# Editing a minibinder against a galectin

The starting design was a 65-residue minibinder, set against the strands and neighbouring loops of a galectin from Lipotes vexillifer.

Target sequence: MAEIYKVPYRTSLANGFEVGTVMRIRGVVPKNADRFYINLLCSDEPDSEIVLHFNPRLDESSVVFNALKCGDWVLEEFGSGSAFQRGEAFDLLLIAKIKGFKVVMEDKEYHHFRYRIAAGRAFLVEVGGDVQLELVKIF

Starting design: MSADDPDGPVTEEQVRVFLRLEGFSEAALDHYFDPDDPGPAPRAMARHEGFRERRAEVIRALRRR

The two are predicted to dock like this:
Amino acid sequence: MAEIYKVPYRTSLANGFEVGTVMRIRGVVPKNADRFYINLLCSDEPDSEIVLHFNPRLDESSVVFNALKCGDWVLEEFGSGSAFQRGEAFDLLLIAKIKGFKVVMEDKEYHHFRYRIAAGRAFLVEVGGDVQLELVKIF
Amino acid sequence: MSADDPDGPVTEEQVRVFLRLEGFSEAALDHYFDPDDPGPAPRAMARHEGFRERRAEVIRALRRR
């Protein structure tokens, strides 16, 4: 059943995004999209650390992964820029593994982001920017 | 302990069936349960409301395999 999701979308995690958690996100990239993001946040505070910043950039044909640790962005990692296209739907899984997050796009491993902050410290999910959401479900 | 016990330990097989019922493809399940990239999934799933609600259905599906 399709649901209407307000963007930015936020949902709390009672026990954090601990190892074994999987989030499924289905959405559409708007025809005029510049960027959108999926953030795993430690808190709802403005200066919260970001356990994972997953940032498709249609305006740069790139996908950036990073963490915001102690007020500083760490080293950027890049996934293939072709994973997201303006006007197209996507279906991704974000899986917390023992050593890092595995991102699966359309049944294929897309990127593996090793932890810089423990996954269990992420208590809030935020999805924002230029994206239309069709499903966000966490298991 | 019986495999039917809704309060018994959550197993990997139960989680696989549950996620399949939630629409995960076999390829997605293979990534979730990839032995070369392990994640101890069953414990986290024990707390999930949808899993607990469907656990009887999950256990019945396992018995038919």

The binder's Phe18, Leu19, Glu22, Phe24, Met45 and His48 gathered around target Phe139. Its second helix laid His31 and Tyr32 across the target's strands, and the following loop reached target Lys97, Ile98 and Lys102.

All structures and outcomes here were computed, and none was measured experimentally. Edits name binder residues, and each variant was compared with its parent, the best design up to that point.

## Asp34His + Pro40Ile

Asp34 formed a salt bridge with target Lys102, and Pro40, in the third helix, rested on target Val19 and Ile98. Computed binding went down sharply, and the parent was retained. The variant could not be placed reliably, leaving the lost charge and the branched isoleucine both under suspicion.

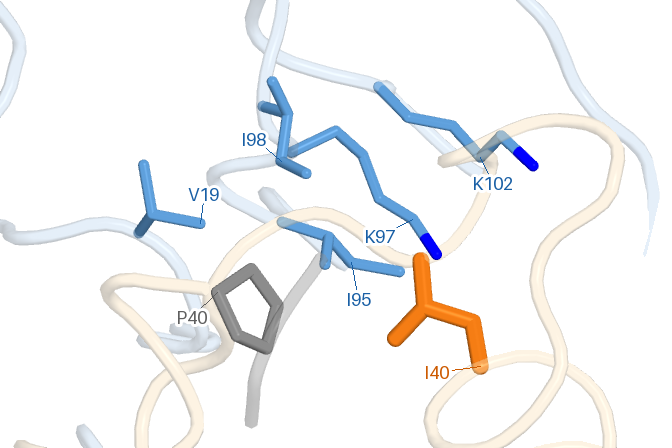
Pro40Ile overlaid on the parent's pose near target Val19 and Ile98, with the old side chain gray, the new one orange and target residues blue. Here and below, any dashes link polar atoms that lie close in one sampled model; the description keeps to bonds found in a majority of the models.

## Glu22Tyr + Pro42Ala

Glu22, in the first helix, paired with target Lys137 and touched target Phe139, while Pro42 made no lasting contact. Predicted affinity rose, and both edits were carried forward. Tyr22 lay against the same residues, and its backbone hydrogen-bonded to target Arg24. Aromatic packing may have outweighed the lost salt bridge, although Ala42, still clear of the target, could have helped indirectly.

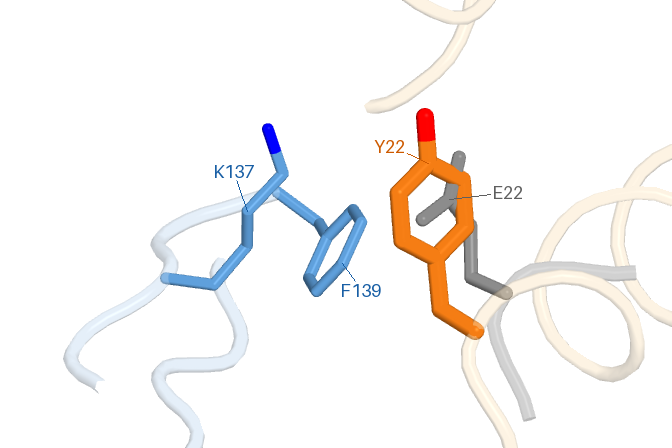
Glu22Tyr beside target Lys137 and Phe139.

## His48Asn

His48, in a loop, hydrogen-bonded to the backbone of target Ile138 and leaned on target Phe139. Predicted binding was essentially unchanged, so histidine stayed. Asn48 kept the packing without the hydrogen bond, suggesting that this bond was dispensable.

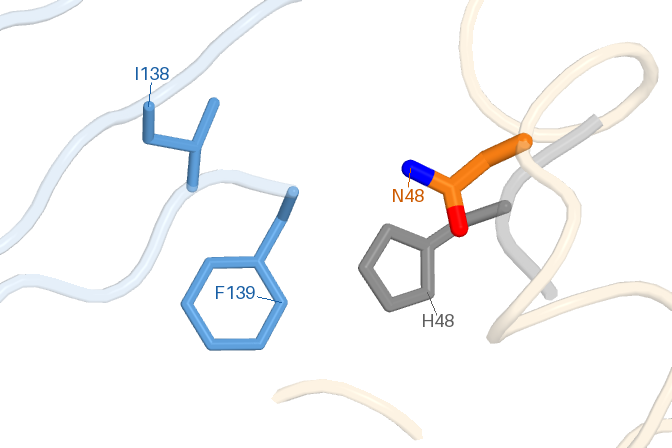
His48Asn beside target Ile138 and Phe139.

## Ala41Arg

Ala41, in the third helix, only grazed target Gly20. Computed binding hardly moved, and the edit was dropped. Arg41 found no steady partner and probably faced solvent.

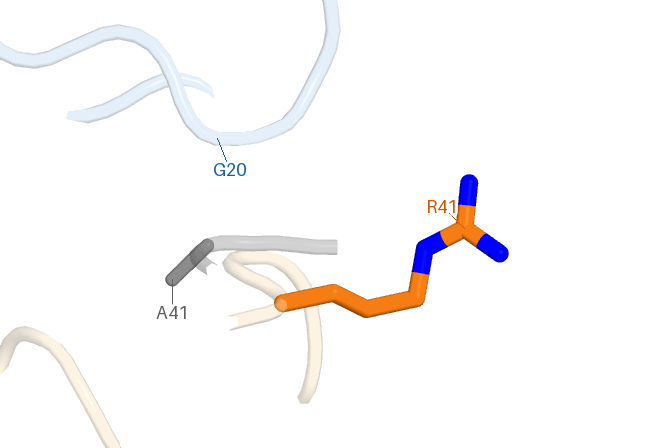
Ala41Arg near target Gly20.

## Leu19Ile + Ala27Tyr

Leu19 touched target Phe139 from the first helix, and Ala27 touched target Asp107 from the second. This variant was a far poorer predicted binder and was discarded. No dependable pose emerged. Branching near the backbone at position 19, or a bulky ring at 27, may have disturbed the fit.

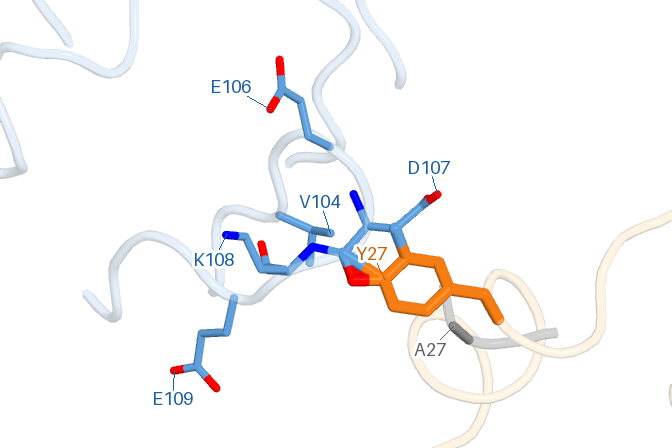
Ala27Tyr near target Asp107, Lys108 and Glu109.

## Ala28Glu + Ala44Asn

Ala28, in the second helix, brushed target Leu93 and Asp107, while Ala44, in the third, sat against target Gly20. The modelled interface improved, making this variant the parent. Glu28 formed a salt bridge with target Arg24 and packed against target Leu93, and Asn44 hydrogen-bonded to the backbone of target Gly20. Together these gains apparently outweighed Glu28's proximity to the like-charged target Asp107 and the loss of Tyr22's backbone hydrogen bond.

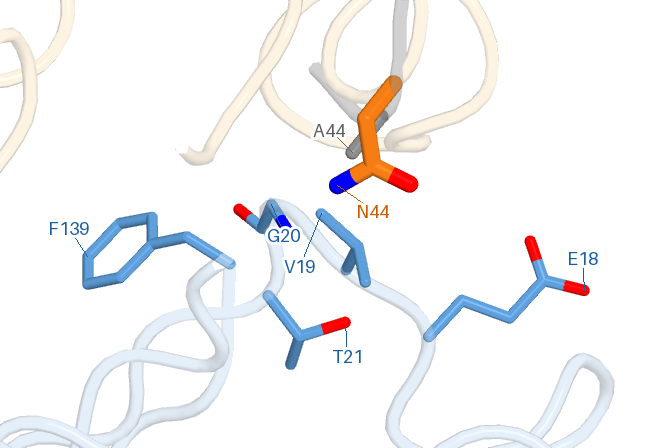
Ala44Asn among target Val19, Gly20, Thr21 and Phe139.

## Tyr22Phe + His48Phe

Tyr22 lay against target Lys137 and Phe139, and His48 touched target Phe139 while bonding to the target's Ile138 backbone. Predicted affinity fell, and neither edit was kept. Both phenylalanines preserved the packing, but the hydrogen bond disappeared. Since Asn48 had lost that bond harmlessly, the contacts did not fully explain the decline.

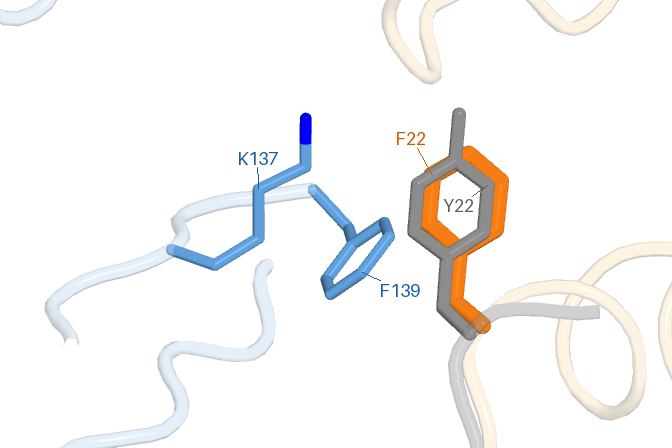
Tyr22Phe beside target Lys137 and Phe139.

## Leu19Val + Phe24Met

Leu19 met target Phe139, while Phe24, in the loop after the first helix, covered target Val22, Leu93 and Phe139. The modelled interface deteriorated severely, so the parent stood. The variant had no credible pose. A shorter valine and a flexible methionine may have filled this hydrophobic patch poorly.

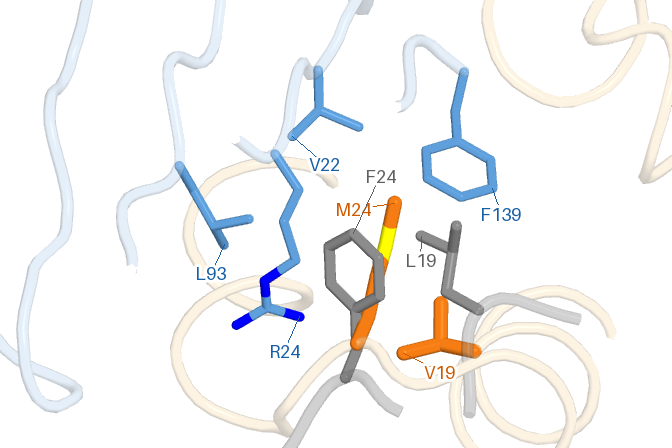
Leu19Val + Phe24Met overlaid on the parent's pose near target Val22, Leu93 and Phe139.

## Gly39Gln

Gly39, in the third helix, skimmed target Val19, Lys97 and Ile98. The variant was about as good a predicted binder as its parent, which was retained. Gln39 packed against target Gly20 and Lys97, but His31 lost its packing with target Lys102, perhaps offsetting any gain.

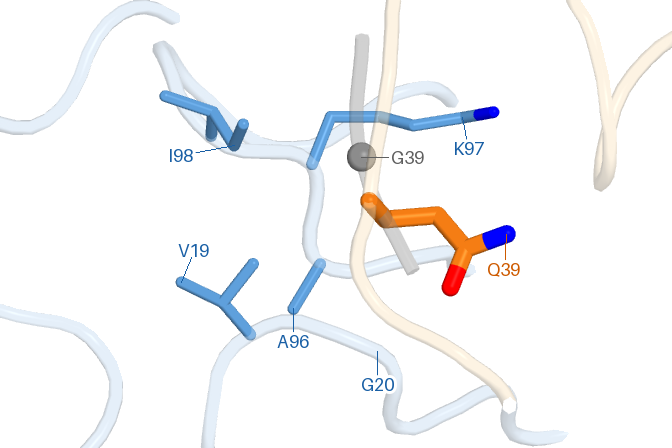
Gly39Gln near target Gly20, Lys97 and Ile98.

## Ala27His + Pro40Trp

Ala27 touched target Asp107, and Pro40 by now rested on target Gly20 and Lys97. Predicted binding was greatly reduced, and the pair was rejected. His27 still met target Asp107, while Trp40 spread over target Val19, Gly20 and Ile98. Hydrogen bonds appeared elsewhere, but Asp34 lost its salt bridge and Asp37 released target Lys97. Either larger side chain may have strained the fit.

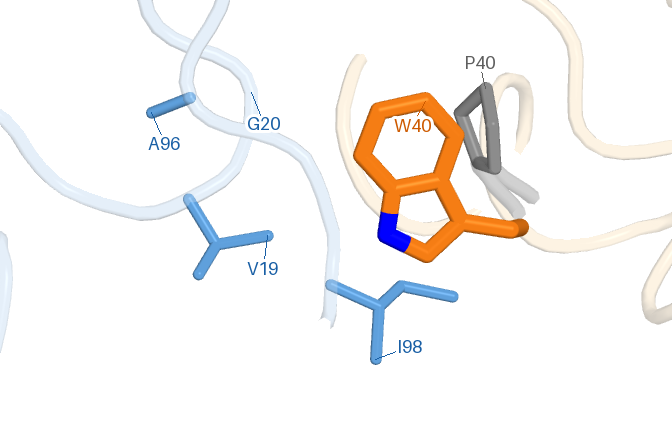
Pro40Trp near target Val19, Gly20 and Ile98, with the parent overlaid on the variant's pose.

## Glu28Trp + His48Arg

Glu28 paired with target Arg24 beside target Leu93, and His48 contacted target Ile138 and Phe139. Computed binding went down, leaving the parent in place. Trp28 packed against target Arg24, Asp91 and Leu93, and Arg48 moved its hydrogen bond to target Thr21. The added packing may not have repaid the lost salt bridge, or Ser25's lost hydrogen bond to target Asp107.

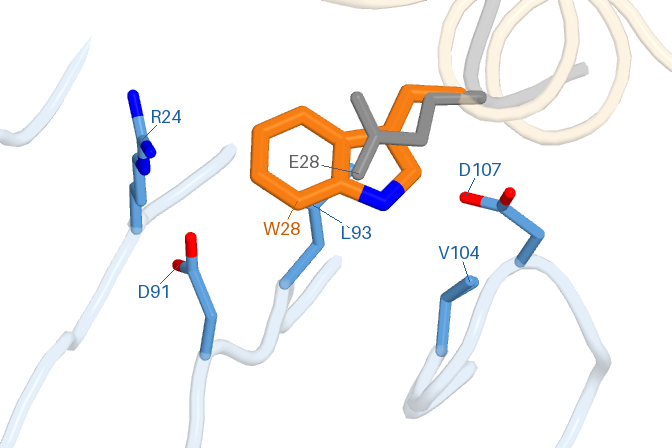
Glu28Trp among target Arg24, Asp91 and Leu93.

## Phe24Tyr + Gly39Ser

Phe24 covered target Val22, Leu93 and Phe139, while Gly39 lay just within reach of target Val19, Lys97 and Ile98. Predicted affinity held about level, and the edits were set aside. Tyr24 preserved the aromatic packing, which probably explained its tolerance. Ser39 hydrogen-bonded to the backbone of target Gly20 and Ala96, but His31 again lost its packing with target Lys102.

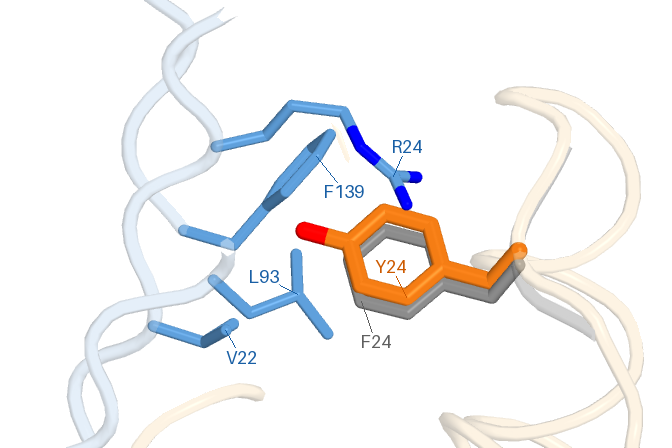
Phe24Tyr against target Val22, Leu93 and Phe139.

## Tyr32Asp + Asp37Ile

Tyr32 covered target Gly20, Val22 and Ile95, and hydrogen-bonded to target Gly20 and Lys97. Asp37, in the following loop, engaged target Lys97, Lys102 and His112. Predicted affinity fell steeply, and the parent remained. No reliable pose was found. Putting a charge on a hydrophobic surface and removing one beside lysines could each have contributed.

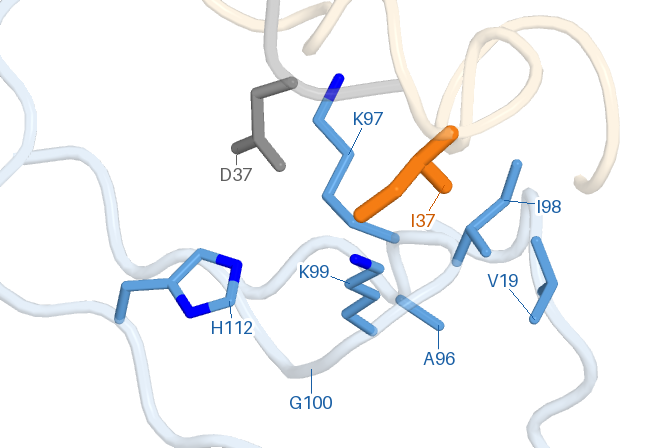
Asp37Ile overlaid on the parent's pose near target Lys97, Ile98 and His112.

## Phe24Asn + Asp34Leu

Phe24 occupied the patch of target Val22, Leu93 and Phe139, and Asp34 paired with target Lys102. The result was a much poorer predicted binder and went no further. Its placement was uncertain. Small, polar asparagine seemed ill suited to that patch, though Leu34's share could not be separated.

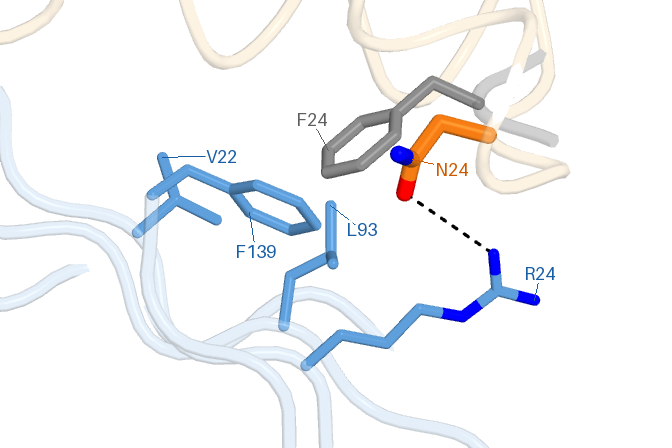
Phe24Asn near target Val22, Leu93 and Phe139.

## Glu28Leu + Tyr32Asn

Glu28 held the salt bridge to target Arg24, and Tyr32 lay over target Gly20, Val22 and Ile95. The modelled interface deteriorated markedly, and both edits were abandoned. Leu28 touched target Leu93 and Asp107 but could not pair with the arginine, while Asn32 kept only its backbone hydrogen bond to target Lys97. Losing both the ring and the charge was the likely cause, and Ser25 and Asp37 also gave up contacts.

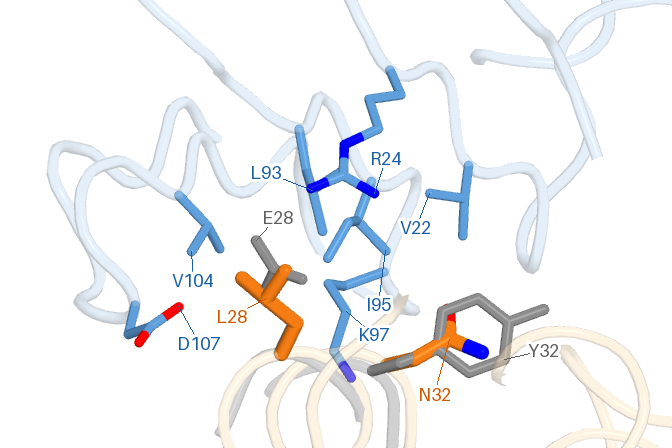
Glu28Leu + Tyr32Asn near target Val22, Arg24, Leu93 and Ile95.

## Pro40Ala

Pro40 rested on target Gly20 and Lys97. Computed binding went up, and this variant became the parent. Ala40 settled against target Val19, His31 hydrogen-bonded to target Lys102, and Phe33 and Asp34 took over target Lys97 from Asp37, while Asp34 lost its salt bridge. The tryptophan variant had shown much of this rearrangement too, so the benefit may have come from relieving proline's backbone constraint without adding bulk.

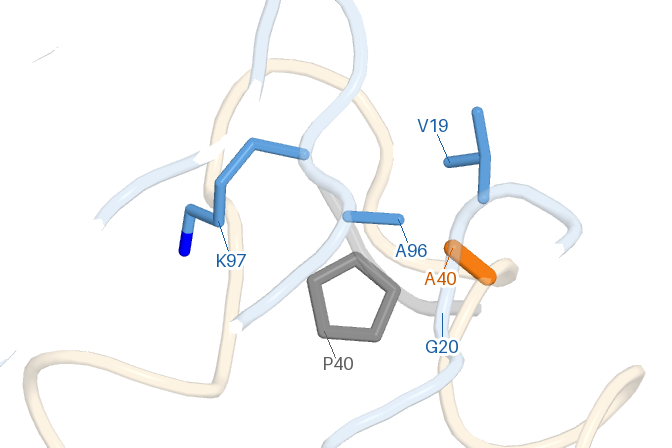
Pro40Ala near target Val19, Gly20 and Lys97.

## Asn44Gly

Asn44 packed against target Gly20 and by now hydrogen-bonded to the backbone of both target Gly20 and Phe139. Predicted binding was sharply reduced, so asparagine stayed. Gly44 merely grazed target Val19, and Phe33, Asp34 and Ala40 also lost contacts. The amide had probably anchored this region, and glycine may additionally have loosened the helix.

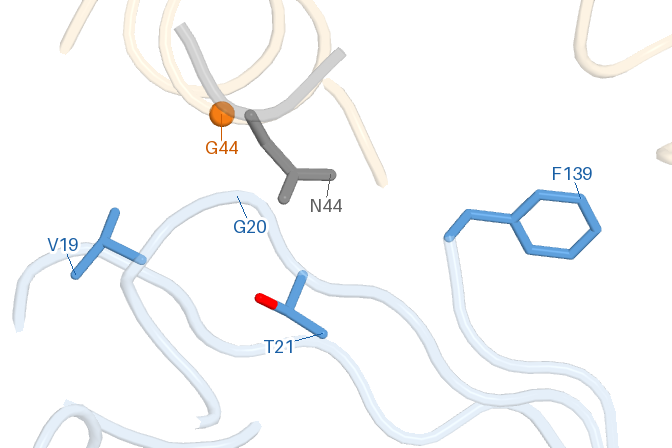
Asn44Gly near target Val19, Gly20 and Phe139.

## The final design

The best design carried Glu22Tyr + Ala28Glu + Pro40Ala + Pro42Ala + Ala44Asn. It was a far better predicted binder than the starting design, with a confidently modelled interface.

Final design: MSADDPDGPVTEEQVRVFLRLYGFSEAELDHYFDPDDPGAAARNMARHEGFRERRAEVIRALRRR

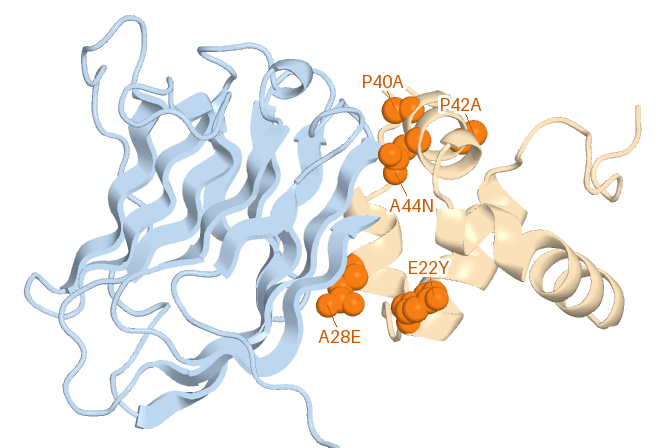
The final complex, with the target pale blue, the binder pale orange and side chains that differ from the start as orange spheres.

## What this target wants from a binder

The predictions favored hydrophobic and aromatic cover over target Val22, Leu93, Ile95 and Phe139. On the binder, this meant leucine at 19, tyrosine at 22 and 32, and phenylalanine or tyrosine at 24, supported by the unedited Phe18 and Met45. Around that cover they favored well-placed polar groups: glutamate at 28 facing target Arg24, and asparagine at 44 reaching the target's backbone, with the unedited His31 meeting target Lys97, Lys102 and Asp107.

Alanine was preferred at binder positions 27 and 40. The substitutions tried at 39 and 41 brought no predicted gain, and 48 accepted asparagine in place of histidine.

The predictions argued against glycine at 44, bulk at 27 or 40, branching near the backbone at 19, and losing the ring at 24 or 32. They also disfavored variants that replaced the acidic residues at 28, 34 or 37. Only the warning about glycine came from an isolated edit, so the others, drawn from pairs, were less certain.